# Reading an Acidic Site: A Nanobody on a DUF2442 Domain

At the heart of this site sits a glutamate. It lies on a strand, its backbone is open to pairing, its side chain carries negative charge, and several aspartates crowd around it. What should a binder bring to such a place?

The target is a DUF2442 domain-containing protein from Chloroflexota, and the sequence shown may be one domain of it. The binder is a nanobody, a single antibody domain that makes contact through three loops, CDR1 to CDR3. Every structure and every binding outcome here is computed by a structure prediction model, not measured, so whether any design really binds is unknown.

Target sequence: MNWYPIPYPASAYTFPSEALIHKVRFDDQYIHLDLTDGRILSIPLSWIPTLHNAAPAERQQFTISRDRKALIWDPDVCSINDELFIDDYLCNRAR

Starting nanobody: QVQLQESGGGLVQPGGSLRLSCAASGTISSFYAMGWYRQAPGKERELVASIYSRGGTTYAESVEGRFTISRDNVKNTLYLQMNSLKPEDTAMYYCRDKDTSSWGQGTQVTVSS

Computed backbone of the complex, before any changes:
């Protein structure tokens, strides 16, 4: 028999409620977004050519949007001209 | 080169609303990052709102919740919807193309009873 019962009721699980940016951290390979619901969203820098090709100090020059759903790099402040929306990375995009 | 022309300014009572427009002509690539700025008499020009190429927006704390920046890429027009206006919002308002550093000529907004 290849079937096993799940040992916990559905009520024992926590599911996401609302994902807003709380903190932003970088390492050599990733941008890490601490979200308000306790998740960490890690995105490879190689996926984001504007960040990948930028100096580490310039990556730090973002603003968090008012709704806390995006990072914004203003071309008046730094050499990066881009935005990162967390919803683009939390959901599969229909094609 | 980009030519920017603001319109929609005027005299309005406190609590009123205005919608500013900024028409762009010339090089189209100039709509990737845009902003509204204002300058009151005797003060430095300050950023009020920005809109970026992917649609993200930022606002000065003093206008948060009252002003909305938007853009119509078909008409090449930038907008600033200004609600719940206060006397402190009295200023010359300018649009700017951040990619080319081009400025419009400005439109006057005056909020008084």
């Amino acid at each position: 028999m290849n079937w096993y019962p799940i040992p916990y009721p559905a009520s024992a699980y926590t599911f996401p409620s609302e994902a807003l940016i709380h903190k932003v951290r970088f390492d050599d390979q990733y941008i890490h977004l601490d979200l308000t619901d306790g998740r960490i969203l890690s995105i490879p820098l190689s996926w984001i050519p504007t960040l990948h090709n930028a100096a580490p100090a310039e990556r730090q020059q973002f603003t968090i949007s008012r709704d806390r759903k995006a990072l914004i790099w203003d071309p008046d402040v730094c050499s990066i001209n881009d935005e990162l929306f967390i919803d683009d990375y939390l959901c599969n995009r229909a094609r | 080169q980009v030519q920017l022309q603001e319109s929609g300014g005027g005299l309005v009572q406190p609590g009123g609303s205005l919608r500013l427009s900024c028409a762009a002509s010339g090089t189209i690539s100039s709509f990737y990052a845009m902003g509204w700025y204002r300058q009151a008499p005797g003060k430095e020009r300050e950023l009020v709102a920005s809109i970026y190429s992917r649609g993200g927006t930022t606002y000065a704390e003093s206008v948060e919740g009252r002003f909305t920046i938007s853009r119509d890429n078909v008409k090449n027009t930038l907008y600033l919807q200004m609600n719940s206006l206060k006397p402190e919002d009295t200023a010359m308002y300018y649009c700017r193309d951040k990619d080319t550093s081009s400025w419009g000529q400005g439109t006057q907004v005056t909020v008084s009873s």

Residues are numbered sequentially along each chain, not by an antibody scheme. The glutamate is E83. Around it on the target lie I72, D82 and F85 in strands, and R66, D74, P75, D76 and N81 in loops. The starting design meets E83 mainly with CDR2, while CDR3 reaches the aspartates and N81.

## CDR2 along the E83 strand

What is the expected affinity change when Y52F, R54Y and G56P enter CDR2 together? In the starting design, Y52 rests against I72, D74 and E83 and hydrogen-bonds to D74. R54 forms a salt bridge with D82 and covers E83 and F85. Both R54 and G56 offer backbone hydrogen bonds to E83.

Result: A decrease, by prediction; the starting design stays the best design so far. The model finds no reliable placement, so there are no new contacts to read. One plausible factor is that tyrosine cannot supply arginine's positive charge beside D82, but the three mutations are not separated.

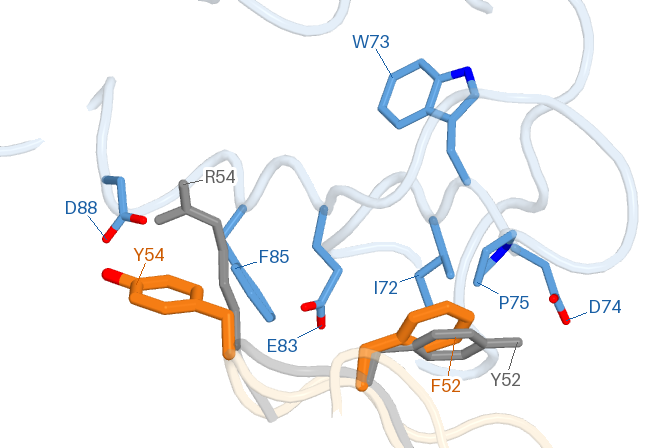
Close-up of Y52F and R54Y laid onto the earlier design's pose, near I72, D74, P75, E83 and F85, with old side chains gray, new ones orange and target residues blue. Throughout, dashed lines are the polar contacts of just the one model drawn; the description keeps to bonds found in a majority of the models.

Would a candidate with S53R and D99E bind the target less well than the best design so far? S53 in CDR2 gives a backbone hydrogen bond to E83, and D99 in CDR3 hydrogen-bonds to N81.

Result: No, it is predicted to bind better, and both mutations are carried forward. R53 keeps the backbone bond to E83 and E99 keeps the bond to N81, so the listed contacts do not explain the gain. Perhaps added positive charge suits this acidic surface in a general way.

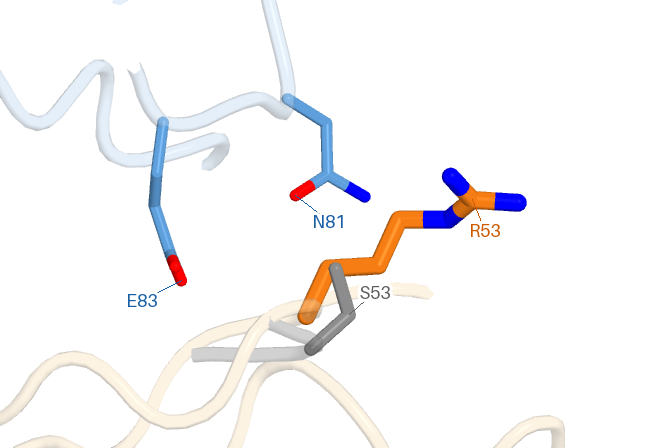
Close-up of S53R, with target residues N81 and E83.

Predict the direction in which R53E, R54L and E99Q shift affinity. R53 now holds the backbone bond to E83, R54 still pairs with D82 and covers E83 and F85, and E99 bonds to N81.

Result: Downward, and far down; affinity likely drops, and the mutations are dropped. No dependable pose emerges. Two positive charges leave CDR2 and a negative one arrives, which probably sits badly among D82, E83 and their neighbors. E99Q may contribute too.

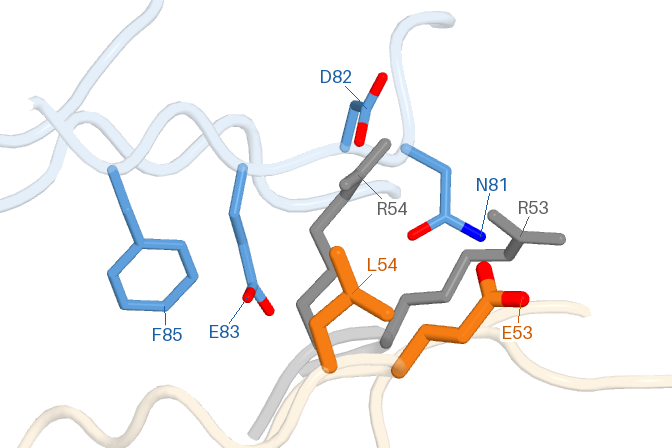
Close-up of R53E and R54L laid onto the earlier design's pose, near N81, D82, E83 and F85.

## Position 52 and the D74 loop

Is the candidate with Y52D, R96T and E99P expected to keep, gain or lose binding? Y52 lies on I72, D74 and E83. In CDR3, R96 forms a salt bridge with D76, while E99 holds N81.

Result: Likely to lose binding, by a large margin; the best design so far is unchanged. The model cannot settle the complex. An aspartate at 52 would face D74 and E83 with like charge, a likely problem, though the two CDR3 mutations may matter as much.

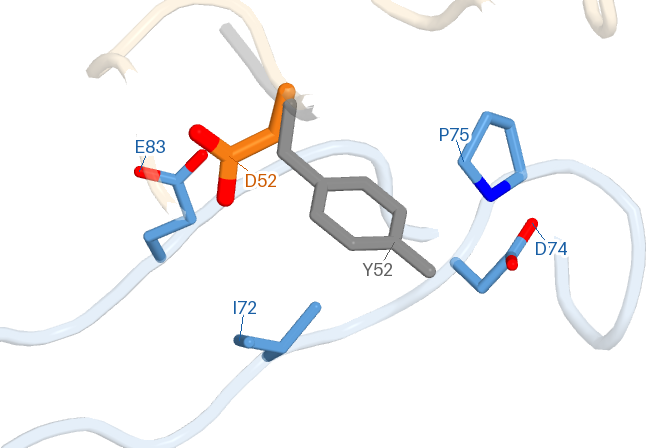
Close-up of Y52D laid onto the earlier design's pose, near I72, D74, P75 and E83.

What is the expected affinity change for Y52N with K98I? Y52 has the contacts just described. K98 in CDR3 makes salt bridges with D74 and D76 and also rests on P75.

Result: A large decrease, as modelled, so neither mutation is kept. Again there is no trustworthy pose. Isoleucine has no charge to offer two aspartates, which probably hurts, but asparagine also replaces an aromatic ring, and the pair cannot be untangled.

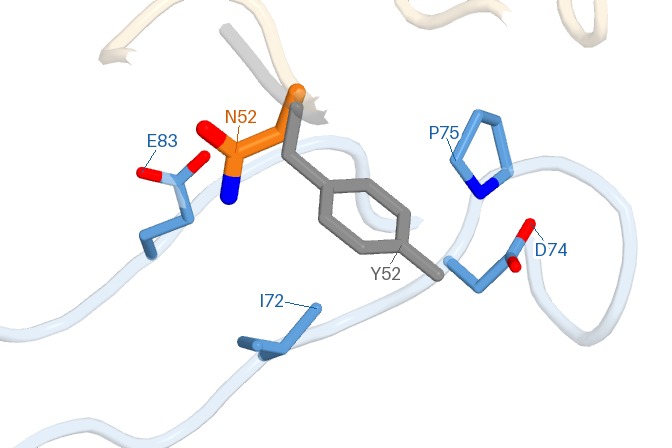
Close-up of Y52N laid onto the earlier design's pose, near I72, D74, P75 and E83.

Would the Y52I, G56E candidate bind the target less well than the best design so far? Y52 covers I72, D74 and E83, and G56 gives its backbone hydrogen bond to E83.

Result: Yes, far less well, the model expects; the best design so far stands. The new contacts cannot be read. A glutamate at 56 brings negative charge close to E83, a reasonable suspect, with the loss of the ring at 52 as another possible contributor.

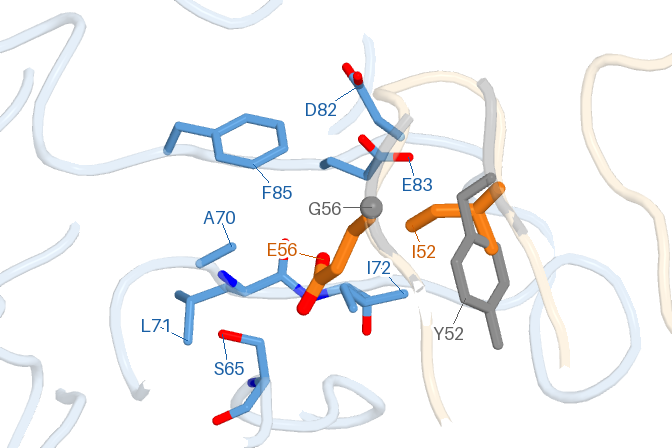
Close-up of Y52I and G56E laid onto the earlier design's pose, near I72, D82, E83 and F85.

Predict the direction in which G55F and R96M shift affinity. G55, at the turn of CDR2, only grazes E83. R96 carries the salt bridge to D76.

Result: Sharply downward; affinity likely drops, and both mutations are set aside. The predicted complex is too uncertain to interpret. Methionine cannot pair with D76 as arginine does, which may be part of the reason, but a bulky ring at 55 is changed at the same time.

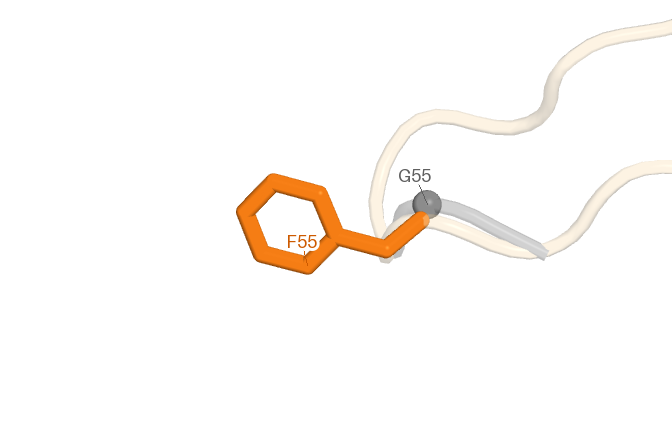
Close-up of G55F laid onto the earlier design's pose, with no target residue close enough to be drawn.

Is Y52I with G56H expected to keep, gain or lose binding? The old residues are the same two as before: Y52 on I72, D74 and E83, and G56 bonded through its backbone to E83.

Result: Likely to lose binding, and heavily, so the best design so far remains. No secure placement is found. Histidine is far larger than glycine, and crowding at 56 is a fair guess, though the change at 52 is never tested alone here.

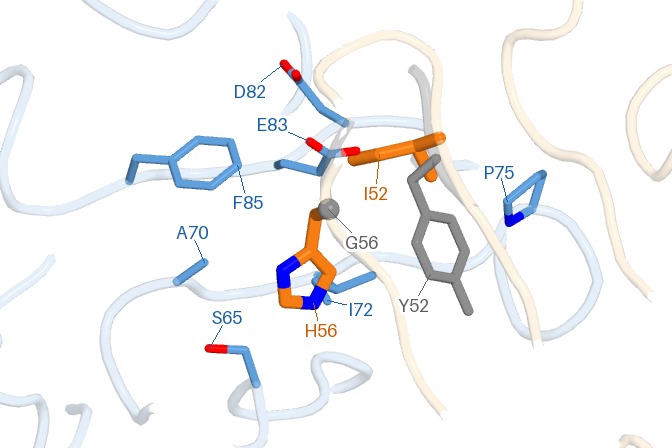
Close-up of Y52I and G56H laid onto the earlier design's pose, near I72, P75, D82, E83 and F85.

## The hydrophobic edge at I72

What is the expected affinity change for Y52F with T58I? Y52 combines its ring contacts with a hydrogen bond to D74. T58, further along CDR2, only brushes I72.

Result: An increase, by prediction, and both mutations are carried forward. F52 gives up the bond to D74 but still covers I72, D74 and E83 and now reaches P75. I58 rests on T63 and I72. Elsewhere, E64 of the binder gains a salt bridge with R66, R96 settles against D76, and R54 loses its pairing with D82. Greater nonpolar contact around I72 is a likely reason, shared between two mutations.

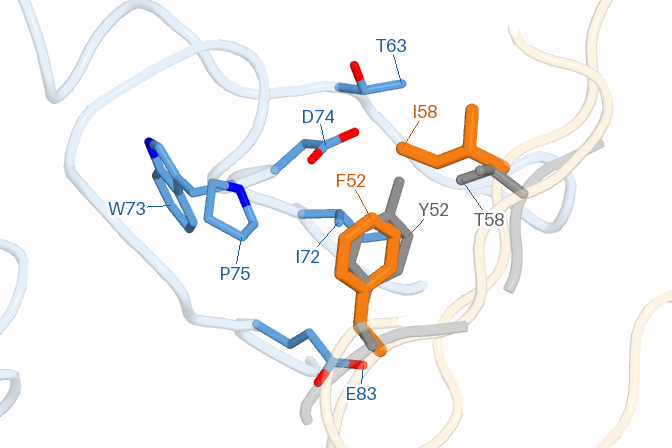
Close-up of Y52F and T58I, with target residues T63, I72, D74, P75 and E83.

Would F52I with K98S bind the target less well than the best design so far? F52 lies across I72, D74, P75 and E83, and K98 pairs with D74 and D76.

Result: Yes, much less well, as computed; neither mutation is kept. The pose is unreliable. Serine cannot replace lysine's charge beside two aspartates, which probably costs something, while isoleucine also removes the ring at 52.

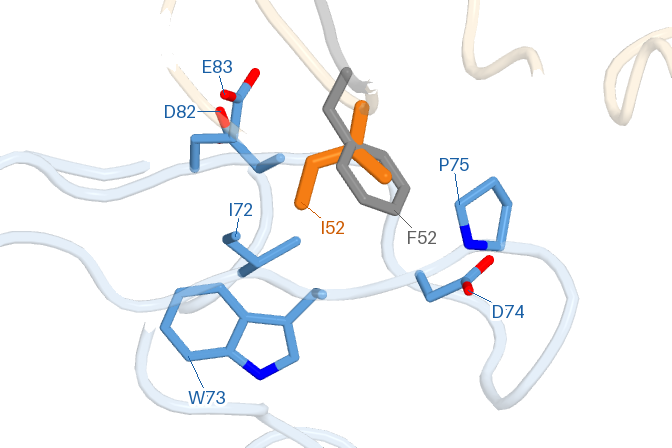
Close-up of F52I laid onto the earlier design's pose, near I72, D74, P75 and E83.

Predict the direction in which S50Y and R54I shift affinity. S50 only just reaches D74. R54 now pairs with D88, still covers E83 and F85, keeps its backbone bond to E83, and lies near the like-charged R93.

Result: Strongly downward; affinity likely drops, and the best design so far holds. The model offers no dependable contacts. Isoleucine cannot form arginine's salt bridge, a probable loss, but the large new side chain at 50 may share the blame.

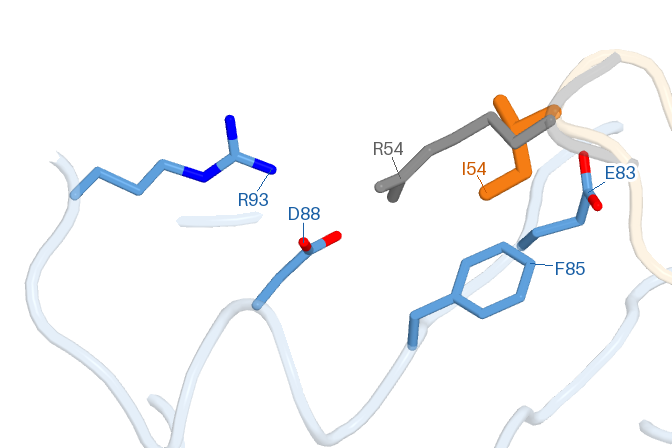
Close-up of R54I laid onto the earlier design's pose, near E83, F85, D88 and R93.

## CDR1 and CDR3 around P75 and D76

Is the candidate with A33P and R96G expected to keep, gain or lose binding? A33 in CDR1 lightly touches P75 and N81. R96 lies against D76 and forms a salt bridge with it.

Result: Likely to lose binding, so the mutations are not adopted. This time a pose can be read. P33 rests on P75, but G96 has no steady contact with the target. F31 gains a backbone bond to N81 and R54 recovers D82, yet Y37 loses its hydrogen bond to D76 and K98 loses D74. Glycine has no side chain to pair with D76, a likely part of the cost.

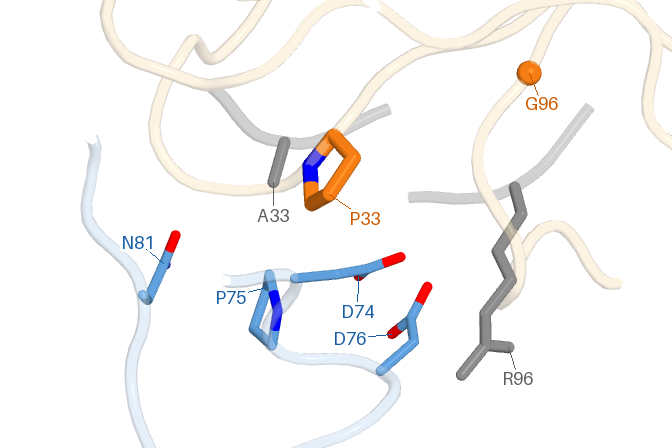
Close-up of A33P and R96G, with target residues D74, P75, D76 and N81.

What is the expected affinity change for F52K with E99H? F52 covers I72, D74, P75 and E83, and E99 hydrogen-bonds to N81.

Result: A large decrease, in the model's estimate; the best design so far is kept. No clear pose is available. Lysine brings the charge that acids favor, but it lacks the aromatic surface that sits on I72 and P75, which may matter more here. E99H remains a second possible cause.

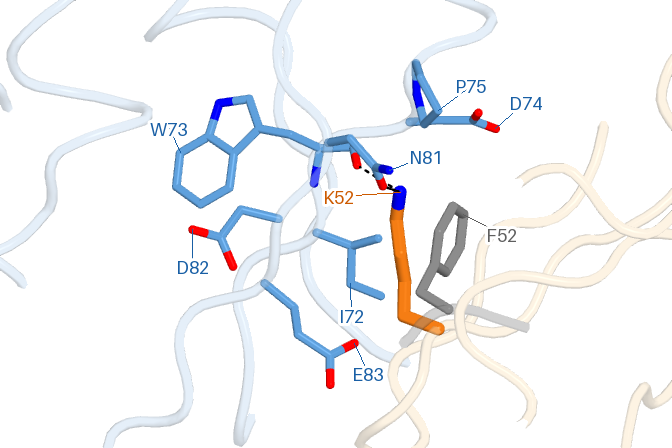
Close-up of F52K, with target residues I72, D74, P75 and E83.

Would A33F, R54M and G56E together bind the target less well than the best design so far? A33 touches P75 and N81 lightly, R54 pairs with D88 and covers E83 and F85, and G56 bonds to E83 through its backbone.

Result: Yes, far less well, by prediction, and all three are discarded. The complex has no settled form. Losing a positive charge and adding a negative one beside E83 is a probable handicap, though A33F could also contribute.

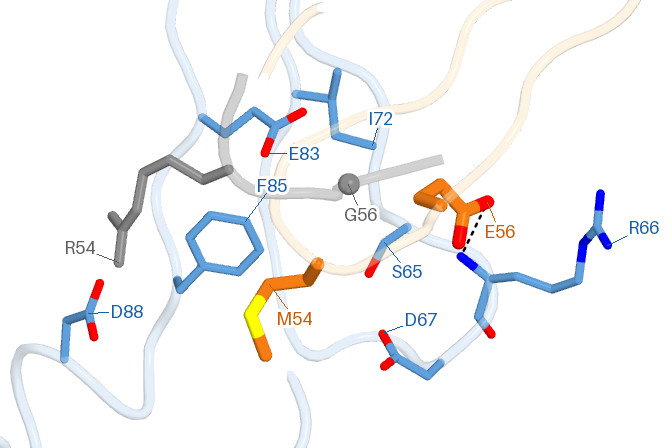
Close-up of R54M and G56E, with target residues R66, I72, E83, F85 and D88.

Predict the direction in which A33R and G56L shift affinity. The old residues are both small: A33 beside P75 and N81, and G56 at E83.

Result: Steeply downward; affinity likely drops, with nothing carried forward. The new contacts are too uncertain to describe. Both mutations add bulk where there is little now, so crowding is a reasonable inference, at one position or both.

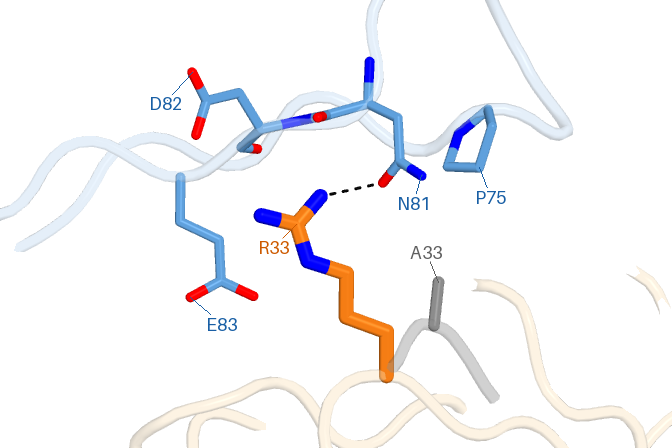
Close-up of A33R, with target residues P75, N81, D82 and E83.

## The rim and turn of CDR2

Is the candidate with S50N and T57V expected to keep, gain or lose binding? S50 barely meets D74, and T57 barely meets I72.

Result: Likely to keep it, with about the same predicted affinity, so the best design so far is retained. N50 and V57 touch the target as lightly as their predecessors. Around them, R53 reaches N81 and R54 swaps D88 for D82, while Y37 loses its bond to D76 and R96 no longer lies against it. Such slight contacts probably leave little to gain or lose.

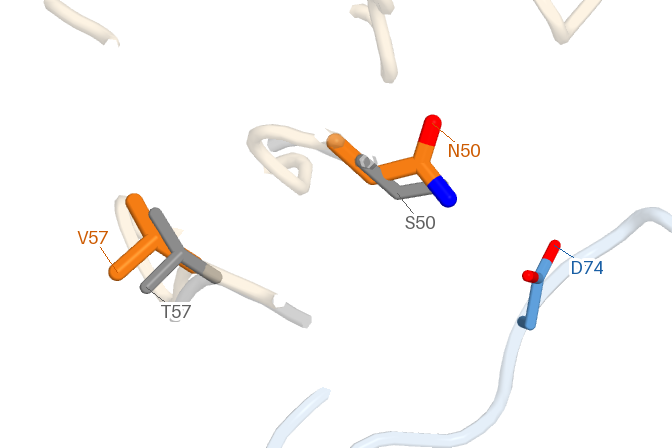
Close-up of S50N and T57V, with target residue D74.

What is the expected affinity change for G56R with E99Y? G56 supplies its backbone bond to E83, and E99 supplies the bond to N81.

Result: A large decrease, as predicted; both mutations are rejected. No convincing pose appears. Arginine's charge should suit E83, so its size is the likelier difficulty at 56, unless E99Y is responsible.

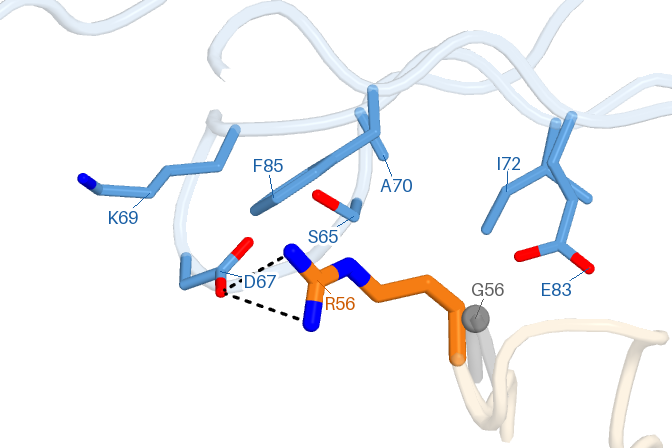
Close-up of G56R, with target residues S65, D67, I72, E83 and F85.

Would R54K, I58F and R96S bind the target less well than the best design so far? R54 pairs with D88 and covers E83 and F85, I58 rests on T63 and I72, and R96 pairs with D76.

Result: Yes, much less well, the model expects, so none is kept. K54 itself looks well placed: it pairs with D82, bonds to E83 through both backbone and side chain, and covers E83 and F85. F58 and S96, however, hold no steady contact. The lost charge at 96 is one likely cost.

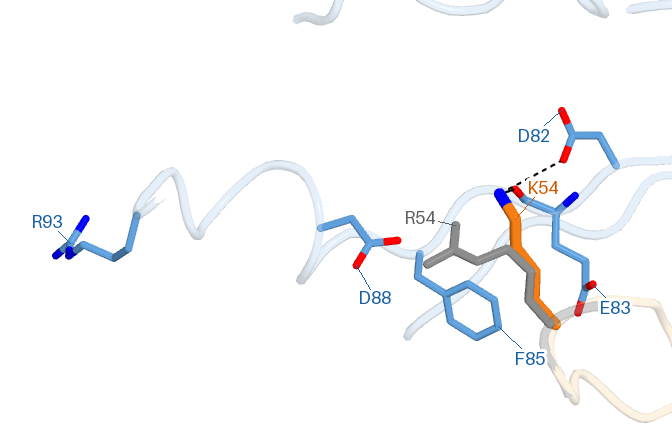
Close-up of R54K, with target residues D82, E83, F85, D88 and R93.

Predict the direction in which F31I, G56A and I58V shift affinity. F31 in CDR1 has no steady contact with the target. G56 bonds to E83 through its backbone, and I58 rests on T63 and I72.

Result: Upward; affinity likely rises, and all three mutations are carried forward. A56 keeps the backbone bond and adds contact with I72, E83 and F85. V58 only skims I72, and I31 still has no steady contact. R53 reaches N81 and R54 pairs with D82 in place of D88, while R96 lies less closely on D76. The small methyl group of A56 probably adds useful nonpolar contact, though the gain belongs to the trio.

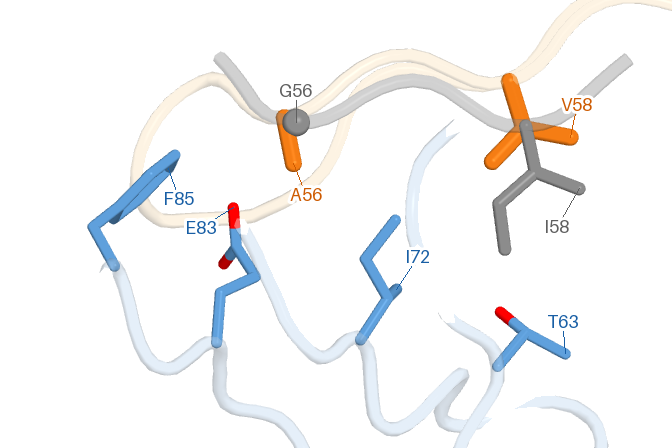
Close-up of G56A and I58V, with target residues T63, I72, E83 and F85.

This last candidate is the overall best, with predicted affinity far above the starting design's. Its modelled interface carries only moderate confidence.

Final nanobody: QVQLQESGGGLVQPGGSLRLSCAASGTISSIYAMGWYRQAPGKERELVASIFRRGATVYAESVEGRFTISRDNVKNTLYLQMNSLKPEDTAMYYCRDKETSSWGQGTQVTVSS

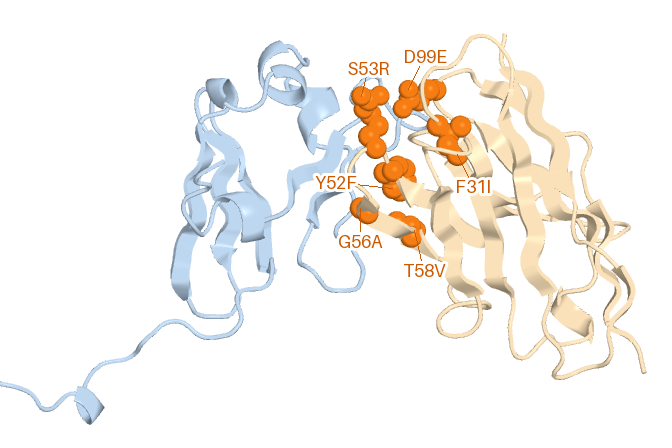
The whole final complex, with the target pale blue, the binder pale orange, and the side chains that differ from the start shown as orange spheres.

## What this target wants from a binder

The predictions favor positive charge facing the aspartates. R54 serves D82 and E83, R96 serves D76, and K98 serves D74 and D76. Every replacement tried at these three positions falls in a losing candidate, though always alongside other mutations. Even lysine at 54, which keeps good contacts, does not come through in its one combination.

Position 52 favors an aromatic ring over I72 and P75. Phenylalanine appears in both a losing and a winning candidate, while aspartate, asparagine, isoleucine and lysine appear only in losing ones. Position 56 favors something very small: glycine works, alanine arrives with a gain, and proline and all the larger residues arrive with losses. A33 also seems best left small.

At 58, isoleucine and valine each arrive with a gain and phenylalanine with a loss. Arginine at 53 and glutamate at 99 enter together in a better design, and glutamate keeps its bond to N81. Positions 50 and 57 appear tolerant of the modest swap tried.

What to avoid, then, is acid in CDR2 facing D74 and E83, bulk at 56, and the loss of the basic residues that answer the aspartates. Because the mutations nearly always travel in groups, these are leanings of the predictions, and single changes would be the way to test them.